# Reviewing an antibody Fv against Flavobacterium ribonuclease Z

The target is ribonuclease Z from Flavobacterium, an enzyme that trims the 3' ends of tRNA precursors; the sequence shown may be one domain of it. The binder is an antibody Fv with a heavy and a light chain, and numbering runs sequentially along each chain shown.

Target: MKVEAHGHTNILKDTQGDLTAFIMKVSHEHKSFSDKNLVVDLSAHQSLTKKHLIEFTPLCRMHSKGKKSFVIVCENVNFTEMPKELVVVPTRQEALDLIEMDEIERDLGF

Starting design: VH: EVKLEESGGGLVQPGGSMKLSCVASGFTLLYSSMNWVRQSPEKGLEWVAEIRPHGLGWVTYYAESVKGRFTISSDKSKRSVYLQMNNLRAEDTGIYFCSLYYYWELYWGQGTLVTVSS VL: QAVVTQESALTTSPGETVTLTCRSSTGDADDYYVYNWVQEKPDHLFTGLIGGMGERVPGVPARFSGSLIGDKAALTITGAQTDDEAIYFCALVPVTGIVFGGGTKLTVL

Predicted complex (target, then binder):
């Protein structure tokens, strides 16, 4: 797993290709990430499905206790079929843009 | 603090149209889903329509009983969500609530009464 | 679409512990979902009580708690008060929409 710091956001990238092991590792180390927004970069994975992405739901729930963003980067999935709690976007830039907008909304008191 | 306030209900004849409004504040959009839910004695609580963010745009969903007749929409600048109801039927009579699903929690407005009667 | 089932009515007394239950026809088998609990008081005053992670919504008294017992969601009121007499709805929140139970009328005598 690679961790890249980007302001108030950590970008986590799977380096091993085992999605279940990746989820378990992030969950085990979550205290290290709980005070920042998270981007989970799955762009190196091909052929991911709705069933694969739904496995992130417990991690997303755990992270949401701190009211921080949790955004998944994954291409070639039907985003309208994802659970409401899973924010899935096709690129890192879109993930970072959504997180920035959410932080601005919070700072303006929306 | 989440605040939700519905308006626009009233009496309408079958086949008529009505537009409901919900002014909503105290939340951010990323993990929000705004819903219209109605209550009647015959059917209890019934979900009607949903609008939520998707990328930089919106996605909408409808109950089968209202699909093609009702349209949910949002105006971010006015912090408002709307329900345009066309071709109204007696079975659409009920109290309509805007309900926010935000970070896995449900929040409710006070409701607005819609009566469809000749 | 899923059907959410609740007890139609329960009676308790002040100071007692009462548990309301909720289950869906689909459960966890085929879909992602979470349970929420909602209180209705006269006249049509709806208040969220328990969120999808089992947490109390801000401002909800500590006597209300949510849990999972087997394949059911449960709302427990520890030390019921006369003011807790209300209708309690379970809500399942799937990918699209919200599915409500029929509600449980709680009487506190």
């Amino acid at each position: 797993m690679k961790v890249e710091a980007h302001g108030h956001t950590n970008i986590l990238k799977d380096t091993q290709g085992d999605l279940t092991a990746f989820i378990m590792k992030v969950s085990h180390e979550h205290k290290s990430f709980s005070d920042k927004n998270l981007v989970v970069d799955l762009s190196a994975h091909q052929s991911l499905t709705k069933k694969h992405l739904i496995e992130f739901t417990p991690l997303c729930r755990m992270h949401s206790k701190g009211k921080k963003s949790f955004v998944i980067v994954c291409e070639n999935v039907n985003f309208t079929e994802m659970p409401k709690e899973l924010v899935v976007v096709p690129t890192r830039q879109e993930a970072l843009d959504l997180i920035e907008m959410d932080e601005i909304e919070r700072d303006l008191g929306f | 603090e989440v605040k939700l306030e519905e308006s626009g209900g009233g009496l309408v004849q079958p086949g008529g149209s009505m537009k409901l409004s919900c002014v909503a504040s105290g939340f951010t959009l990323l993990y929000s889903s705004m819903n219209w839910v109605r209550q009647s004695p015959e059917k209890g609580l019934e979900w009607v329509a949903e609008i939520r963010p998707h990328g930089l745009g919106w996605v909408t969903y409808y109950a089968e009983s209202v699909k093609g007749r009702f349209t949910i929409s949002s105006d971010k600048s006015k912090r408002s969500v709307y329900l345009q109801m066309n071709n109204l039927r007696a079975e659409d009579t009920g109290i309509y609530f805007c309900s926010l699903y935000y970070y896995w929690e449900l929040y409710w407005g006070q409701g607005t009464l819609v009566t469809v009667s000749s | 679409q899923a059907v959410v089932t609740q007890e139609s009515a329960l009676t308790t007394s002040p100071g007692e512990t009462v548990t309301l239950t909720c289950r869906s026809s689909t459960g966890d088998a085929d879909d992602y979902y979470v349970y929420n609990w909602v209180q209705e008081k006269p006249d049509h005053l709806f208040t969220g009580l328990i969120g999808g992670m089992g947490e109390r919504v801000p401002g909800v008294p500590a006597r209300f708690s949510g849990s999972l017992i087997g394949d059911k969601a449960a709302l427990t009121i520890t030390g019921a008060q006369t003011d807790d007499e209300a209708i309690y709805f379970c809500a399942l929140v799937p990918v699209t929409g919200i599915v409500f139970g029929g509600g449980t009328k709680l009487t506190v005598l």

All structures and outcomes here are computed: each effect is a structure prediction model's judgement of the interface, and no experiment has confirmed any of them.

The starting design sat across a largely helical, highly charged surface. Heavy T28, L29 and L30 met target E105, D102 and L98, while heavy Y31 reached target S69, V87 and the backbone of F70. At the centre, heavy E50 formed a salt bridge with target K84, and heavy Y101 and W104 hydrogen-bonded to target E85. The light chain covered target R61 with Y32 and M53, and target K84, E81 and M82 with its third loop.

Each trial below was compared with the baseline, meaning the best design at that point.

## Trial 1: light V95T

Bottom line on V95T: predicted binding was essentially unaffected, and the baseline stayed as it was. Light V95, in CDR-L3, had rested against target E81 and M82. T95 kept the E81 contact and added a hydrogen bond to that residue's backbone, but lost M82. Probably a polar gain offset a hydrophobic loss.

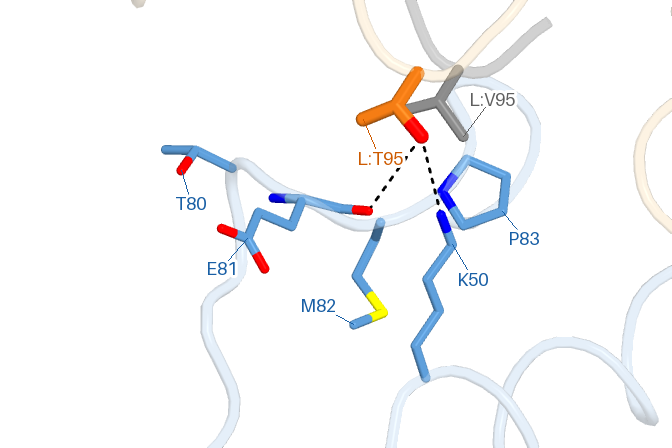
Light V95T, with the old side chain in gray, the new one in orange and target residues K50, T80, E81, M82 and P83 in blue. Throughout, dashed lines are the polar contacts of just the one model drawn; only those that persist from model to model count as bonds in the text.

## Trial 2: heavy G55E

In the G55E variant, the predicted bond with the target was far weaker than in the baseline, which was kept. Heavy G55, in CDR-H2, had only grazed target E94 and L98. The model could not place E55 with confidence. A likely reason is that the swap brought a larger, negatively charged side chain close to the acidic E94.

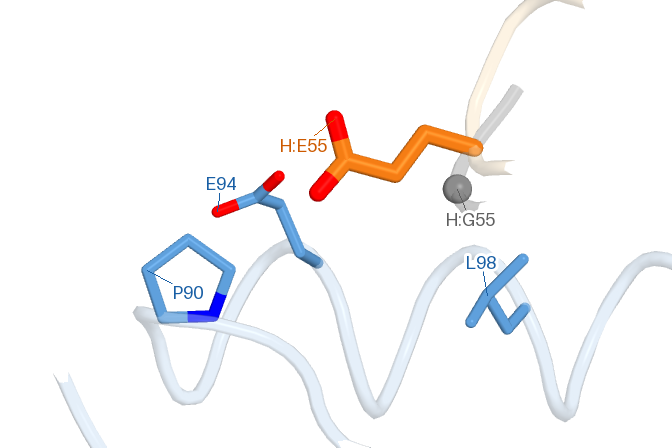
Heavy G55E beside target residues P90, E94 and L98.

## Trial 3: heavy L29F

The L29F variant's predicted grip on the target was about as tight as before, so the baseline did not change. Heavy L29, in CDR-H1, touched target E105 and hydrogen-bonded to it through its own backbone. F29 kept the backbone bond but lost the side-chain contact, while light Y32 gained contact with target I54. The bond that survived does not depend on the side chain, which may be why the swap mattered little.

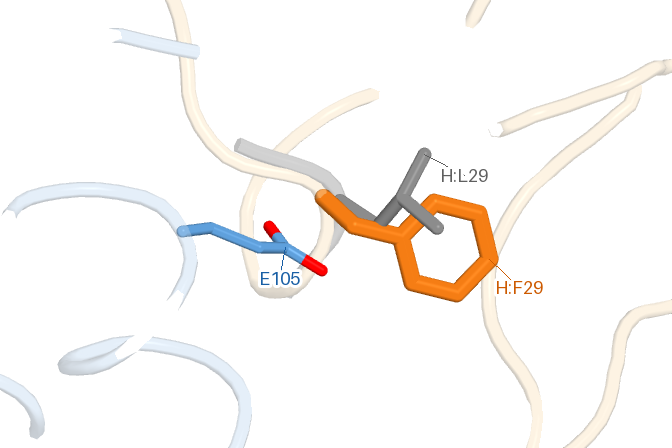
Heavy L29F beside target residue E105.

## Trial 4: heavy Y31Q

The binder bearing Y31Q was predicted to outperform the baseline, and it became the new one. Heavy Y31, in CDR-H1, had lain against target S69 and V87 and hydrogen-bonded to the backbone of F70. Q31 gave up all of that for a hydrogen bond to the backbone of target E85. Elsewhere, heavy Y103 lost its bond to target R106, heavy W104 lost contact with S64, and light Y32 gained I54. A polar amide evidently suits this spot, though the contact changes alone do not fully explain the gain.

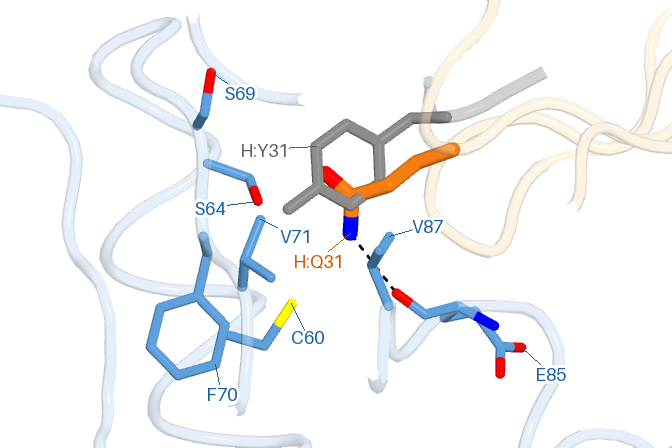
Heavy Y31Q beside target residues C60, S64, S69, F70, V71, E85 and V87.

## Trial 5: heavy L30R with light Y32N, M53F and E55R

With these four swaps together, recognition of the target was predicted to be far poorer, and the baseline stood. Heavy L30 had filled a spot between target V87, L98 and D102. Light Y32 touched I54, P83 and E85, light M53 lay on R61, and light E55 formed a salt bridge with R61. None of the replacements could be placed confidently. Light E55R set a positive charge where R61 had found a negative one, a plausible contributor, but this trial cannot divide the blame.

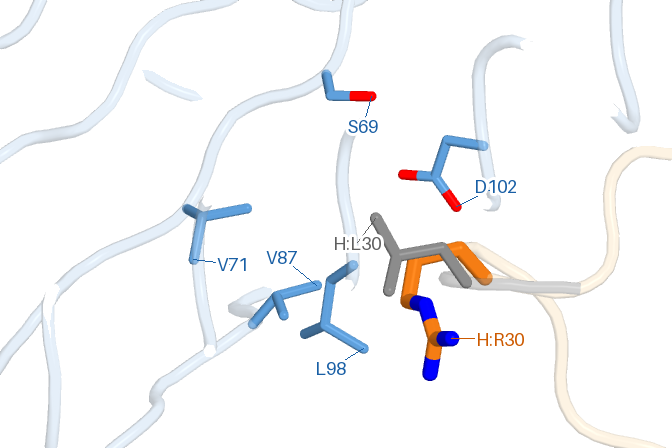
Heavy L30R beside target residues S69, V71, V87, L98 and D102.

## Trial 6: heavy H54Q

Given H54Q, the model would expect binding that is much the same, and the baseline was retained. Heavy H54, in CDR-H2, lay against target F79. Q54 stayed there and added hydrogen bonds to the backbones of target L86 and V88. Against that, heavy K76 lost its salt bridge with target E105, and heavy R52 came near the like-charged K84. These gains and losses may have cancelled.

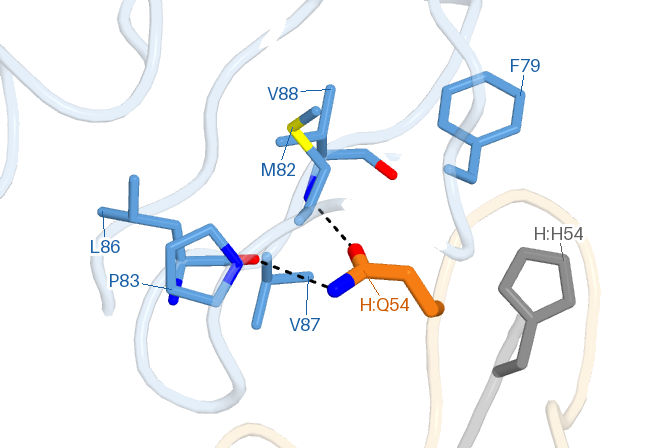
Heavy H54Q beside target residues F79, M82, P83, L86, V87 and V88.

## Trial 7: heavy Q31L, E50D and Y101V with light Y32D

Bottom line on this foursome: far poorer predicted binding, with the baseline unchanged. Heavy Q31 had bonded to the backbone of target E85, heavy E50 to K84 through a salt bridge, and heavy Y101 to E85 while covering K84. Light Y32 also bonded to E85. The model placed none of the new side chains confidently. Three of the swaps removed a polar group or ring that had served E85, which may have contributed, but their separate effects are unknown.

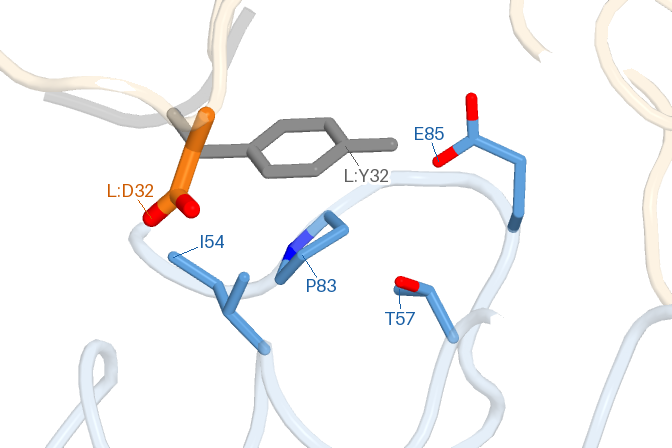
Light Y32D beside target residues I54, T57, P83 and E85, with the variant laid onto the earlier design's pose.

## Trial 8: heavy G26I

In the G26I variant, the predicted bond with the target was much weaker than in the baseline, which remained in place. Heavy G26, at the start of CDR-H1, made only slight contact with target F110, and I26 made no steady contact at all. Its neighbours shifted: heavy T28 lost target E105 and R106, and heavy L29 moved from E105 to M101. The added bulk probably disturbed the loop.

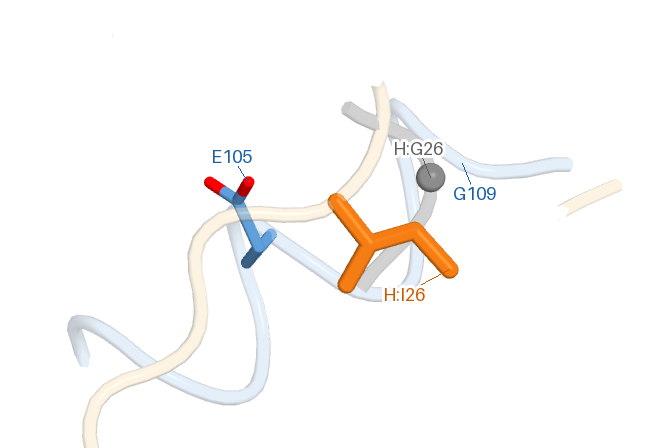
Heavy G26I beside target residues E105 and G109, with the old binder laid onto the new pose.

## Trial 9: heavy L30H with light E55R, V95I and G97N

This variant's predicted grip on the target was far looser than before, and the baseline held. The binder settled in a different pose. Heavy H30 and light N97 had no steady contact, light I95 landed on target S27, H30, L59 and M62, and light R55 paired with target E55 instead of R61. The reversed charge at light 55 may have favoured leaving R61, but the swaps were not separated here.

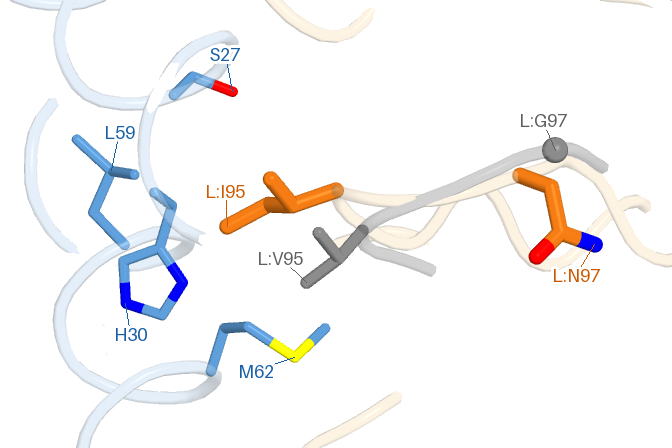
Light V95I and G97N beside target residues S27, H30, L59 and M62, with the old binder laid onto the new pose.

## Trial 10: heavy L30H

The binder bearing only L30H was predicted to underperform the baseline by a wide margin, and was not adopted. H30 still met target L98 and reached M101, but lost V87 and D102. Heavy Q31 also lost its bond to the E85 backbone, and heavy K76 its salt bridge with E105. A more polar ring is probably a poor match for the greasy contact with V87 and L98. This swap alone was therefore enough to spoil the prediction.

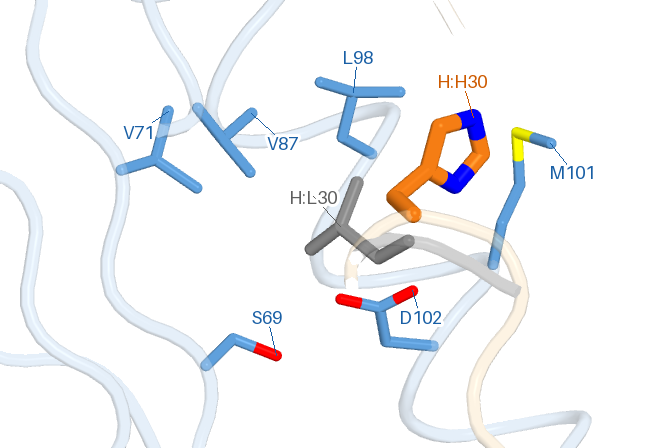
Heavy L30H beside target residues S69, V71, V87, L98, M101 and D102.

## Trial 11: heavy L29S and H54Q with light P94L and T96K

With these four swaps, recognition of the target was predicted to be better, and the variant became the baseline. Heavy S29 kept its backbone bond to target E105 and added a side-chain one. Heavy Q54 stayed on F79. Light L94 gained a backbone hydrogen bond to K84 as light G97 lost its own, and light K96 formed a salt bridge with E81. The new charge pairing is an attractive explanation, but the credit belongs to the group; H54Q alone had been neutral in the earlier background.

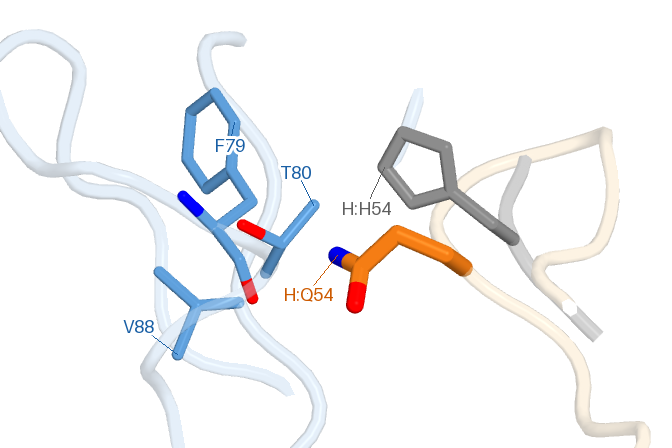
Heavy H54Q beside target residues F79, T80 and V88.

## Trial 12: heavy Y101K

Given Y101K, the model would expect binding that is severely diminished, so the baseline was kept. Heavy Y101, in CDR-H3, had covered target K84 and E85 and hydrogen-bonded to E85. With K101 the whole pose changed, and the lysine ended up against target M24. Losing the ring while adding a positive charge near K84 likely made the original arrangement unfavourable.

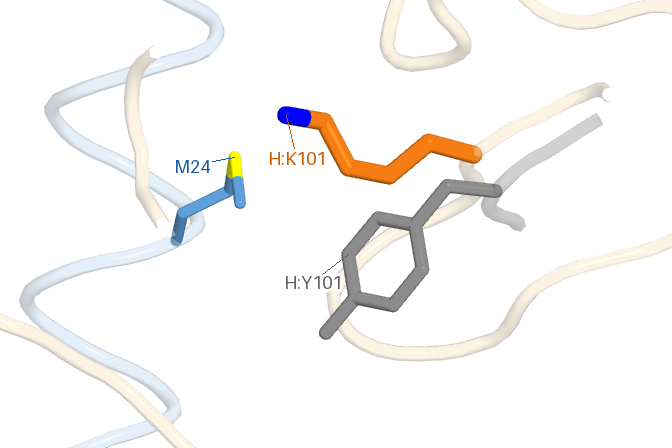
Heavy Y101K beside target residue M24, with the old binder laid onto the new pose.

## Trial 13: heavy F27S

Bottom line on F27S: much poorer predicted binding, and no change to the baseline. Heavy F27, in CDR-H1, had touched target F110 only lightly, and S27 made similarly faint contact with R106 and G109. The larger change was next door, where heavy T28 lost its bond to D102 and its contacts with E105 and R106. The small polar serine presumably could not replace the aromatic ring's support for this loop.

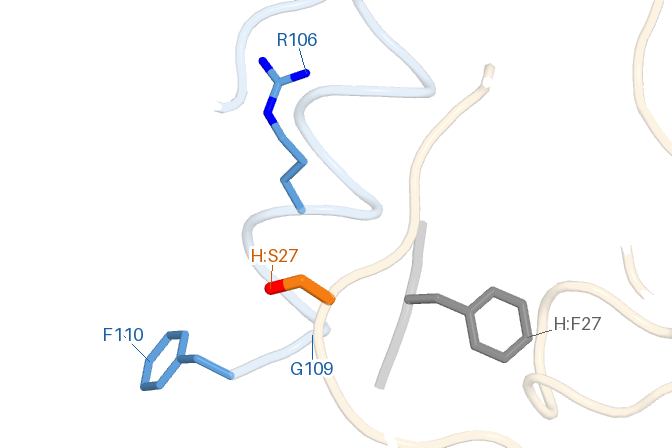
Heavy F27S beside target residues R106, G109 and F110.

## Trial 14: heavy Y103Q

In the Y103Q variant, the predicted bond with the target was stronger than in the baseline, and the swap was carried forward. Heavy Y103, in CDR-H3, had lain against target S64, which Q103 hardly met. Meanwhile heavy Q31 gained a hydrogen bond to S64, and light M53 gained contact with P58. The smaller side chain may have left S64 open to Q31, though the contacts only partly account for the improvement.

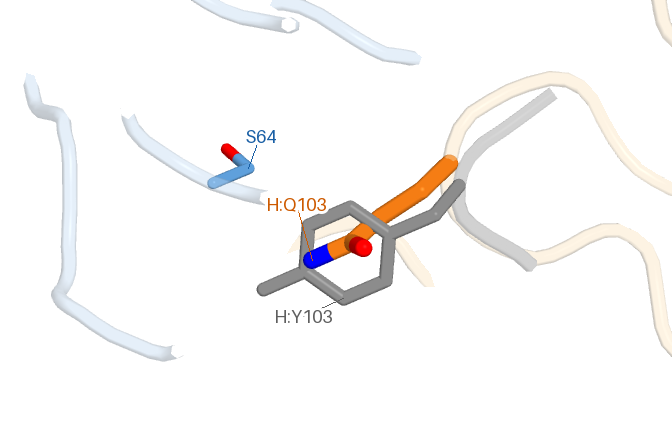
Heavy Y103Q beside target residue S64.

## Trial 15: heavy L30V and Y101N with light Y32L and V95F

This variant's predicted grip on the target was far looser than before, and the baseline was unchanged. The swaps touched heavy L30 on V87, L98 and D102, heavy Y101 on K84 and E85, light Y32 on I54 and P83, and light V95 on E81 and M82. No replacement was placed confidently. Loss of the Y101 ring is one plausible cause, but the four cannot be told apart.

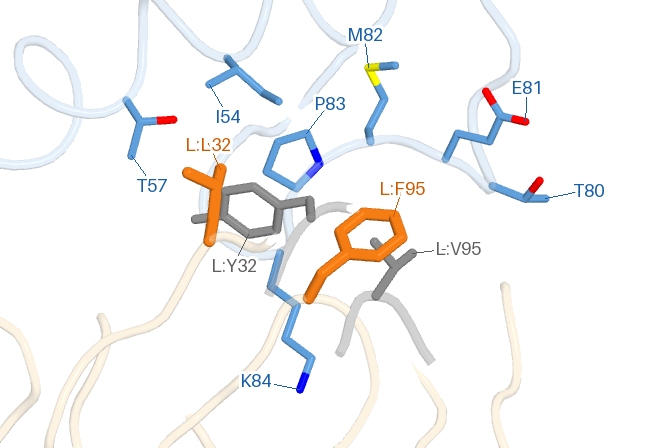
Light V95F and Y32L beside target residues I54, T57, T80, E81, M82, P83 and K84.

## Trial 16: light M53Q

The binder bearing M53Q was predicted to perform about like the baseline, which stayed as it was. Light M53, in CDR-L2, touched target P58 and R61; Q53 kept only R61. Light Y32 gained E85, while heavy W104 lost T57. Contact with R61 seems to tolerate either side chain.

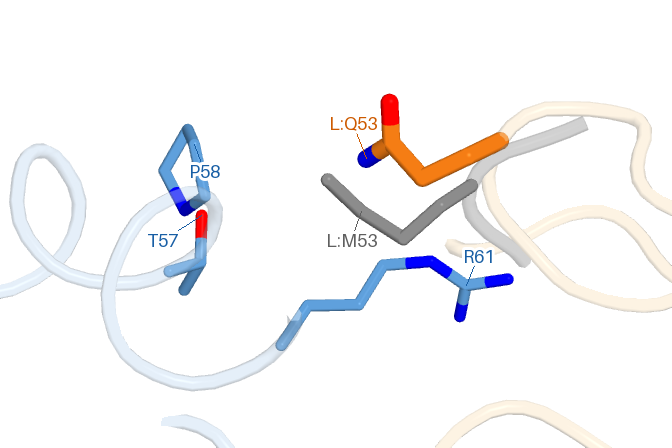
Light M53Q beside target residues T57, P58 and R61.

## The final design

The best design overall was the one set by Y103Q, which also carries heavy Y31Q, L29S and H54Q and light P94L and T96K. It was predicted to bind far better than the start, with a confidently modelled interface.

Final design: VH: EVKLEESGGGLVQPGGSMKLSCVASGFTSLQSSMNWVRQSPEKGLEWVAEIRPQGLGWVTYYAESVKGRFTISSDKSKRSVYLQMNNLRAEDTGIYFCSLYYQWELYWGQGTLVTVSS VL: QAVVTQESALTTSPGETVTLTCRSSTGDADDYYVYNWVQEKPDHLFTGLIGGMGERVPGVPARFSGSLIGDKAALTITGAQTDDEAIYFCALVLVKGIVFGGGTKLTVL

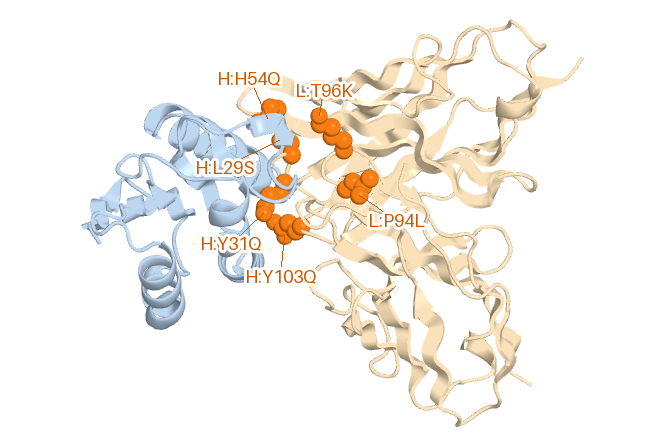
The whole final complex, with the target in pale blue, the binder in pale orange and the side chains that differ from the start as orange spheres.

## What this target wants from a binder

The predictions favor a hydrophobic leucine at heavy 30, against target V87 and L98; histidine there was costly by itself. They favor an aromatic ring at heavy 27, and glycine at heavy 26 and 55, where a bulkier or charged side chain did serious harm.

Around target K84 and E85, they favor keeping heavy Y101, since lysine there was ruinous and valine and asparagine appeared only in failed groups. Heavy E50 and light E55 pair with K84 and R61; keeping those negative charges is sensible, though changes to them were never tested alone. The same caution covers light Y32. Glutamine served well at heavy 31 and 103.

Heavy 29, heavy 54, light 53 and light 95 each accepted a single swap with little predicted effect, so they offer room to vary. Serine at heavy 29 and lysine at light 96, facing target E105 and E81, look promising, but they improved the prediction only as part of a group. Above all, the predictions favor matching charge to this surface: negative side chains toward K84 and R61, positive or polar ones toward E81 and E105, and no added acid beside E94.